# Designing a nanobody against a Saprolegniaceae protein

The target is the mitochondrial splicing suppressor 51-like C-terminal domain-containing protein from Saprolegniaceae.

Target sequence: MWQQPPTTWDDFSRWAAPVLKETAPIEELSYAHSRSMTILKALERAKLLSTPGVQHKKHKTTVAPTKKKLVLHIVGADQREGTSVPATLKVFEVLLAAFGSAGQPDHGYEELVLVLIGPNVEQRLHGTASTSAIPGSDKSVCVVYASELWSEHLAGPMYLSPSAIFCFNAGVWGYDEWLPTFALMMTEEPKTPIVITSYNALEAIDDADCLDDLEMAFVWRWRHEVNAFWCLTQRATQHTLPDRVLNENQSWQCIAATPH

Starting nanobody, numbered sequentially like the target: QVQLVESGGGLVQAGGSLRLSCAASGYSFSKRAMGWFRQAPGKEREGVAAMNNGGRRTLYADSVKGRFTISRDKGKNTVYLQMDSLKPEDTATYYCAATSPGGSIDDLDQWGQGTQVTVSS

Here is the predicted structure of the unmutated complex.
């Protein structure tokens, strides 16, 4: 599963069959699994599916070697990424199953760390970390909740250097806080890919125009384009701008301070 | 509880001006993007102008570019729509709308009750 991700939703049901117990219309599956598949395809494209020796910032200097971790920051997280540990594990269940099934060949990671960061993260969970075994695997998942800005998380005691950063449906144009945040991310984690999704192609263009105003050198690992694993379920809107309909993760783009 | 209240609508002659206001209570504009929309009788609601949470970025419908200006008042939690060179086709009910915190400008979930603008020939 992990080393051979599907190419499109058409291949998803066959690829996910070992893990998903029931069939469902593809629109329903896309609503449930777009985040997992966006992550998996981004990691594939960034060549992060196997450990090339990615290093994580350690909090201790004298302890035994830590597990090989794949650390993912989900920035701007809200209720769509779950408001409890079980809900978050459900949102990412196919990603976890694929991560745990990676014995053929093994990807070399021992633990997946999902760090949910943002002011809309469930405040009762702020500052918690919960580790679970992945069923049928010797691998584990840790979920961390930070009801705070990324800059505040960076300054805090729970910070782990990310292998990749995901900003689902970020609305970069809408919020002045994004540009200073992206600048800080790229200064502190220059090799880390930052994947930004949008509800539609025009929003992705608006977001890209904002990113062109960054007052630092950076690269586009890829320009805004249709995400093959976009959510096929359209949310209702109260306007008549047909090119601005709401399909989660419809477009995606990736920036970093450095080339791959 | 979030509330948006529009004001400043009325009757005006073609070529005239109006300034609409949108006062917010129960939240800060610093966490939300804002927009103005309008709906004429028998027509669908259309976007008029939008502004990001800090006021640095604006968008306008082509039909109002150069005539309408969206702005905000620092510290009053109020957004304005200055409407100049008004035309009869600008006649509509005008709505103020806001995103959820951190939401896309295309995902507006908070709406005012509307204010009527009528432009006579």
């Amino acid at each position: 599963m992990w080393q051979q991700p599907p190419t499109t939703w058409d291949d998803f049901s066959r690829w996910a069959a070992p893990v998903l117990k029931e069939t469902a219309p593809i629109e329903e599956l896309s609503y449930a699994h777009s985040r997992s598949m966006t992550i998996l395809k981004a990691l594939e494209r960034a060549k992060l599916l196997s450990t090339p020796g990615v290093q994580h910032k350690k909090h201790k200097t004298t302890v035994a070697p830590t597990k090989k971790k794949l650390v993912l920051h989900i920035v701007g997280a809200d209720q769509r990424e779950g408001t409890s540990v079980p809900a978050t594990l459900k949102v990412f269940e196919v990603l976890l199953a694929a991560f745990g099934s990676a014995g053929q060949p093994d990807h070399g990671y021992e633990e997946l760390v999902l760090v949910l960061i943002g002011p809309n993260v469930e405040q009762r969970l702020h500052g918690t970390a919960s580790t679970s075994a992945i069923p049928g695997s010797d691998k584990s998942v840790c979920v961390v909740y930070a009801s705070e800005l990324w800059s505040e998380h960076l300054a805090g005691p729970m910070y782990l250097s990310p292998s990749a950063i995901f900003c689902f449906n970020a609305g970069v144009w809408g919020y002045d806080e994004w540009l200073p945040t992206f600048a800080l991310m790229m200064t502190e984690e220059p090799k880390t890919p930052i994947v930004i999704t949008s509800y539609n192609a025009l929003e992705a263009i608006d977001d890209a125009d904002c990113l062109d105003d960054l007052e630092m050198a950076f690269v586009w690992r890829w320009r805004h384009e249709v995400n093959a694993f976009w959510c096929l379920t359209q949310r209702a809107t109260q306007h008549t701008l047909p090119d601005r309909v709401l399909n989660e993760n419809q477009s995606w783009q990736c920036i970093a301070a450095t080339p791959h | 509880q979030v509330q948006l209240v529009e004001s400043g609508g009325g009757l005006v002659q073609a070529g005239g001006s109006l300034r609409l206001s949108c006062a917010a209570s129960g939240y800060s504009f610093s966490k939300r993007a804002m927009g103005w929309f309008r709906q004429a009788p028998g027509k669908e609601r259309e976007g008029v102008a939008a502004m990001n949470n800090g006021g640095r970025r604006t968008l306008y419908a082509d039909s109002v570019k150069g005539r309408f200006t969206i702005s905000r008042d620092k510290g009053k939690n109020t957004v304005y729509l200055q409407m100049d060179s008004l035309k009869p086709e600008d006649t509509a009910t005008y709505y103020c709308a806001a995103t959820s915190p951190g939401g896309s400008i295309d995902d507006l979930d908070q709406w005012g009750q509307g204010t009527q603008v009528t432009v006579s020939s």

All structures and effects described here come from a model, so they are plausible predictions that have not been measured.

## N52D, N53R and R57P

What happens when CDR2 takes N52D, N53R and R57P together?

Predicted affinity falls sharply. In the starting design, which is our first working design, N52 hydrogen-bonds to target W173 and D176, N53 to G174, D176 and E177, and R57 forms a salt bridge with target D213. The variant cannot be placed reliably. Charge repulsion at D52 or a backbone constrained by proline could contribute, but the substitutions cannot be judged separately.

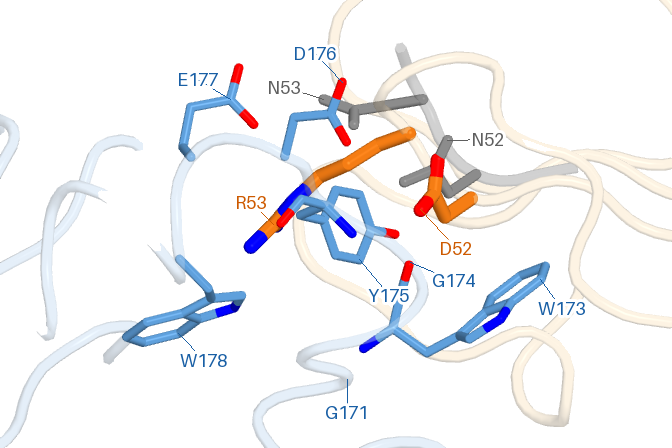
N52D and N53R laid onto the earlier pose near target W173–E177, with old side chains gray, new ones orange and target residues blue. Each close-up shows one of several predicted models, with close polar atoms joined by dashes; some don't hold up in repeat predictions, and the text doesn't count them.

## P101K

How does the complex respond to P101K in CDR3?

The substitution is predicted to destabilize it greatly. The backbone of P101 hydrogen-bonds to target N120, whereas K101 only grazes target Y175. Framework R45 also loses its backbone pairing with target T240. Proline's rigidity may help shape the loop.

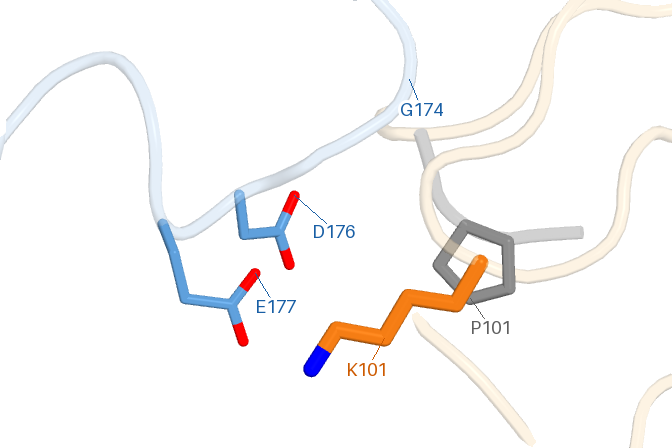
P101K near target G174, D176 and E177, with the old binder laid onto the new pose.

## R57H

What does R57H do in CDR2?

It is expected to reduce affinity. Histidine still rests against target W173 and C210, but the salt bridge to D213 disappears. Arginine's reach and positive charge therefore seem to add something beyond packing.

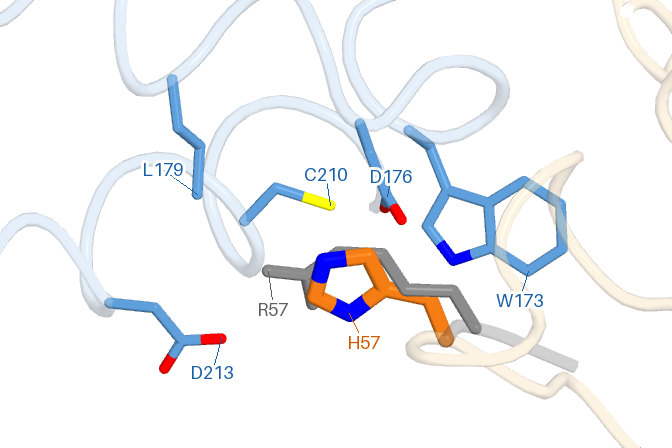
R57H beside target W173, C210 and D213.

## G54R

What follows from G54R, also in CDR2?

Predicted affinity drops steeply. G54 only brushes target D176, and with arginine there the model finds no dependable binding arrangement. Despite the nearby acid, the loop may need glycine's small size or backbone freedom.

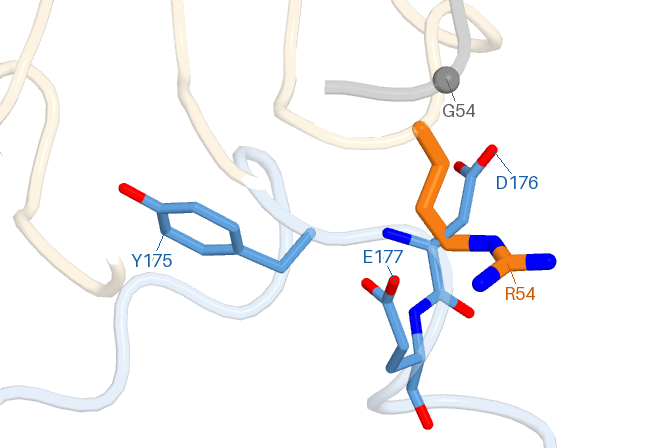
G54R laid onto the earlier pose near target Y175, D176 and E177.

## K31F, R57N and I105Y

How does a variant with K31F, R57N and I105Y, one in each CDR, fare?

It is predicted to destabilize the complex severely. In the working design, K31 skims target Y175, while R57 and I105 both lean on target W173. The variant's placement is uncertain. Asparagine cannot replace the salt bridge to target D213, and tyrosine might crowd W173, but neither effect is isolated.

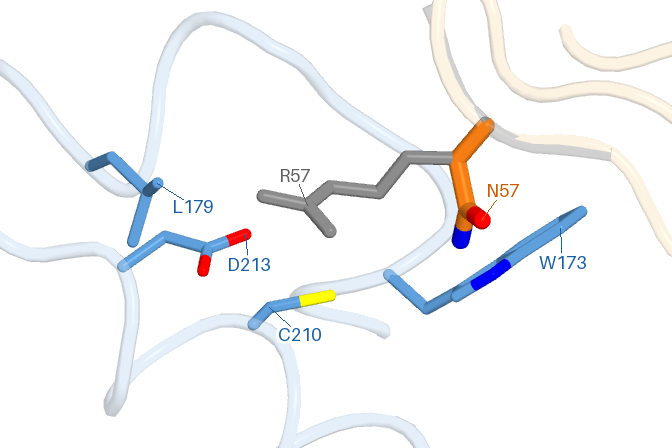
R57N laid onto the earlier pose near target W173, C210 and D213.

## R57Y, T58M and D106E

What comes of pairing R57Y and T58M in CDR2 with D106E in CDR3?

Predicted affinity falls. Y57 trades the salt bridge with target D213 for a hydrogen bond and leaves W173, while M58 loses threonine's faint contact with that tryptophan. E106 keeps aspartate's salt bridge to target R244 but gives up hydrogen bonds to N200 and H239, and it still sets a negative charge beside target E203. Either loop could account for the decline.

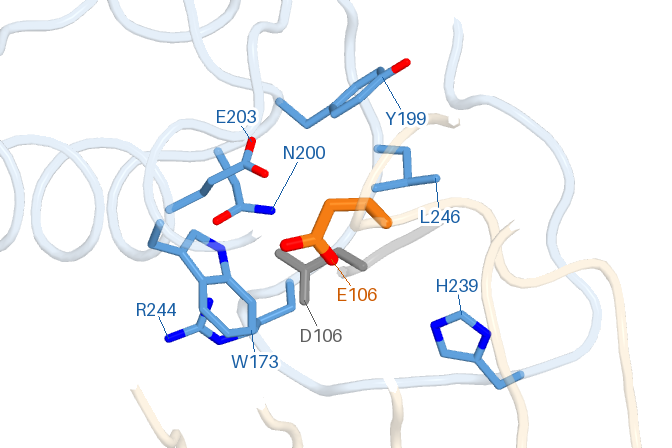
D106E among target N200, E203, H239 and R244.

## R57E

What is the effect of reversing a CDR2 charge with R57E?

The variant is expected to reduce affinity drastically. Glutamate replaces the salt-bridge partner of target D213, and no reliable complex emerges. Repulsion between the acids would explain why this costs more than the mostly neutral histidine.

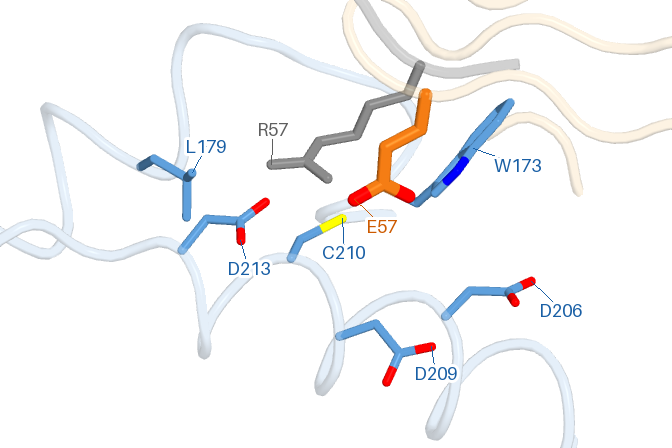
R57E laid onto the earlier pose near target W173, D206, D209 and D213.

## R32E

And what of the charge reversal R32E in CDR1?

It is predicted to destabilize the complex. Both side chains make only glancing contact with target Y175, and binder D107 even gains packing against target R235. The contacts do not explain the loss.

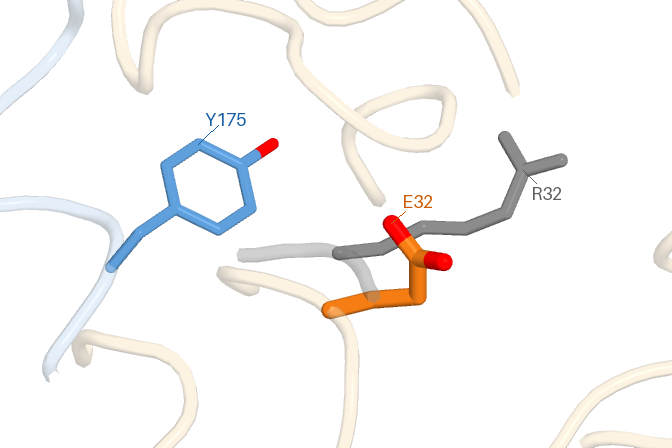
R32E near target Y175.

## D106Q

What does D106Q in CDR3 do on its own?

Predicted affinity rises, and this variant becomes the working design. D106 forms a salt bridge with target R244 but lies close to the like charge of target E203. Glutamine gives up that bridge and a backbone hydrogen bond to target H239, keeps the hydrogen bond to N200, and settles against E203. Relief of repulsion probably outweighs the losses.

Elsewhere, binder E44, R45 and A50 gain contact with target P242, L241 and W173, respectively. Binder F37 leaves target H239, and R45 loses its backbone pairing with T240.

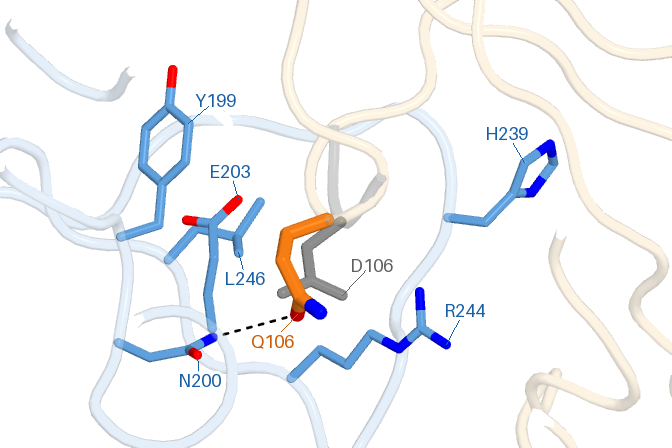
D106Q among target N200, E203, H239 and R244.

## N52R, S100R and S104Y

With Q106 in place, what do N52R in CDR2 and S100R and S104Y in CDR3 bring?

Together they are expected to reduce affinity greatly. N52 fits against target W173 and G174, S100 lightly touches target Y175, and S104 lies against target Y199 while hydrogen-bonding to E203. Every replacement is larger, so crowding is plausible, but the model cannot position the variant reliably enough to show where.

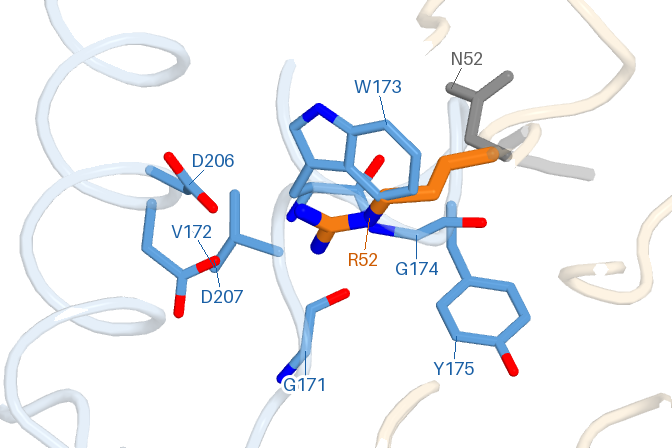
N52R laid onto the earlier pose near target W173, G174 and Y175.

## S104N, Q106K and D107Y

How do S104N, Q106K and D107Y affect binding through CDR3?

Predicted affinity falls a long way. N104 preserves serine's contacts with target Y199 and E203. K106 loses the hydrogen bond to target N200 and pairs with D206, but brings its positive charge close to target R244. Y107 keeps contact with target L246 while losing Y199 and the salt bridge to R235. The last two substitutions are the likelier causes, though neither is tested alone.

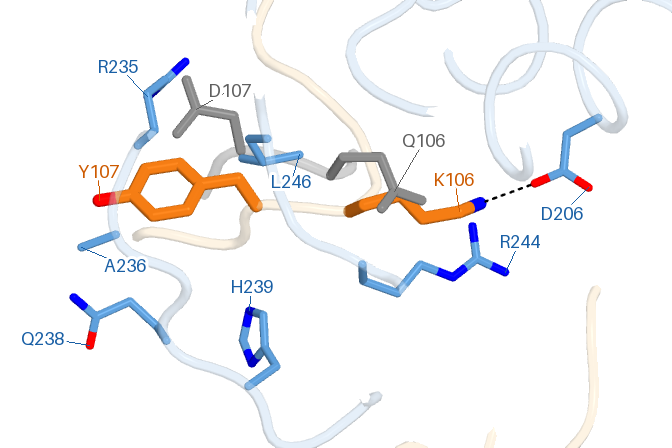
Q106K and D107Y near target D206, R235, R244 and L246.

## G54I, G102R and S104K

What results from G54I in CDR2 with G102R and S104K in CDR3?

The combination is predicted to destabilize the complex strongly. Where the glycines made only light contact, I54 presses on target D176 and R102 on target P119. K104 leaves target Y199 and E203 for a salt bridge with D78 and a hydrogen bond to the F168 backbone. The nanobody shifts, suggesting that the larger side chains do not fit its previous position.

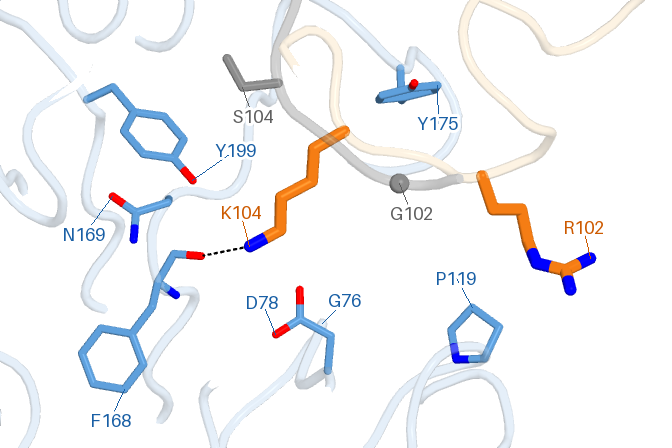
G102R and S104K near target D78, P119, F168 and Y199.

## I105R

What happens when CDR3 takes I105R alone?

Predicted affinity drops markedly. Like isoleucine, arginine contacts target W173 and keeps a backbone hydrogen bond to R244. It adds a salt bridge to target D206, but also approaches the positive charge of R244, and binder P101 and Q106 lose their hydrogen bonds to target N120 and N200. A compact hydrophobic side chain seems to suit this site better.

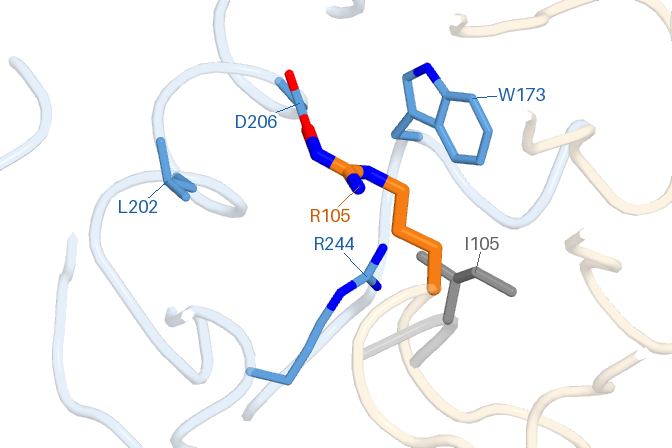
I105R among target W173, D206 and R244.

## K31S, R57V and D107E

How do K31S, R57V and D107E, spread across the CDRs, combine?

They are expected to reduce affinity substantially. S31, like lysine, only skims target Y175. V57 keeps the packing against target W173 and C210 but cannot pair with D213, which binder R56 takes up instead. E107 retains the salt bridge to target R235 but leaves Y199 and L246. The nanobody moves, losing framework contacts with target L241 and P242, and no single substitution can be blamed.

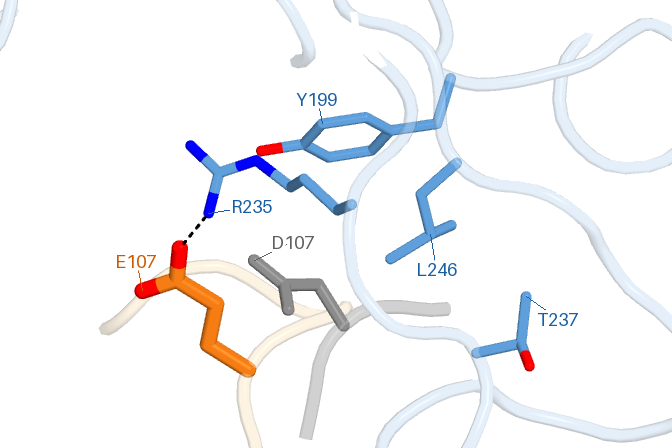
D107E near target Y199, R235 and L246.

## G103W

What does G103W do in the middle of CDR3?

It is predicted to destabilize the complex by a wide margin. The backbone of G103 hydrogen-bonds to target Y175. Tryptophan instead lodges against target P119, L149, E177, W178 and T181, while the nanobody shifts and its framework loses contacts with target L241 and P242. Making room for the ring apparently costs more than the new packing returns.

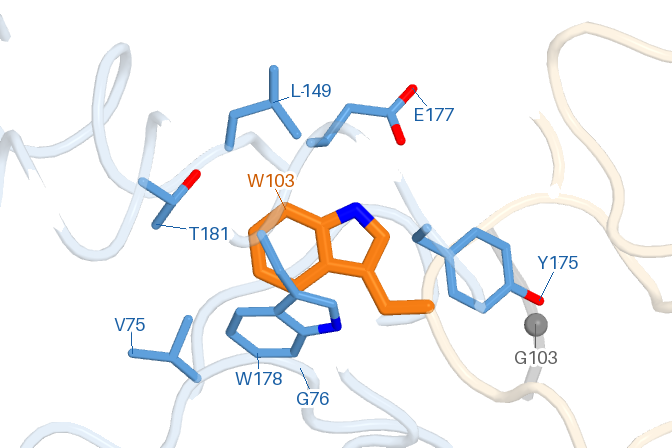
G103W near target L149, Y175, E177 and W178, with the old binder laid onto the new pose.

## S30E, L59T and D107S

What is the result of S30E in CDR1, L59T in CDR2 and D107S in CDR3?

They are expected to enhance affinity, and the variant becomes the working design. Position 30 makes no lasting target contact before or after, and T59 sits against target W173 as leucine did. S107 leaves target Y199 and L246 and hydrogen-bonds to R235, whose salt bridge passes to binder D109. Binder R56 loses a salt bridge with target D176. The new arrangement around R235 may help, but the credit belongs to the combination.

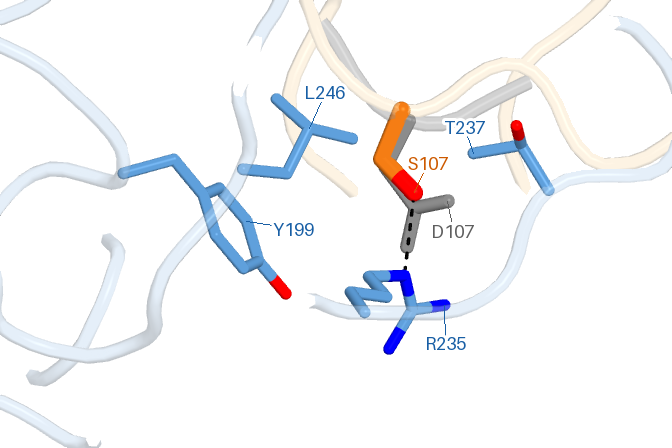
D107S near target Y199, R235 and L246.

## What this target wants from a binder

The best design carries S30E, L59T, D106Q and D107S. Its predicted affinity is far above that of the start, and its interface is modelled with confidence.

Final sequence: QVQLVESGGGLVQAGGSLRLSCAASGYSFEKRAMGWFRQAPGKEREGVAAMNNGGRRTTYADSVKGRFTISRDKGKNTVYLQMDSLKPEDTATYYCAATSPGGSIQSLDQWGQGTQVTVSS

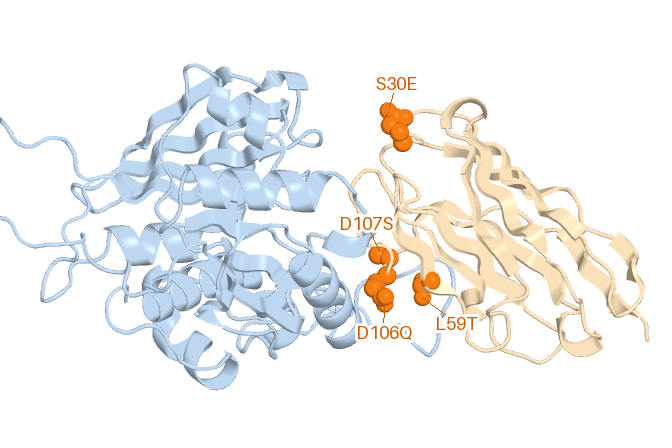
The whole final complex, with the target pale blue, the binder pale orange and the side chains that differ from the start as orange spheres.

The predictions favor surrounding target W173 with binder A50, N52, R57, T59 and a compact hydrophobic I105. In CDR2, they favor keeping N52 and N53, which hydrogen-bond along target G174–E177, and arginine at 57 to reach target D213.

In CDR3, they favor proline at 101, glycine at 103 and a neutral amide at 106, which can bond to target N200 without repelling E203 or R244. Small, polar S104 meets target Y199 and E203, while S107 and D109 share target R235, although the evidence at 104 and 107 comes only from combined substitutions. Framework F37, E44, R45 and W111 complete the interface along target Q238–R244.

The predictions argue against bulk at binder positions 54 and 103, an acid at 32 or 57, and positive charge near target R244. A new salt bridge or extra packing is not expected to pay off if it brings like charges together or pushes the nanobody out of position.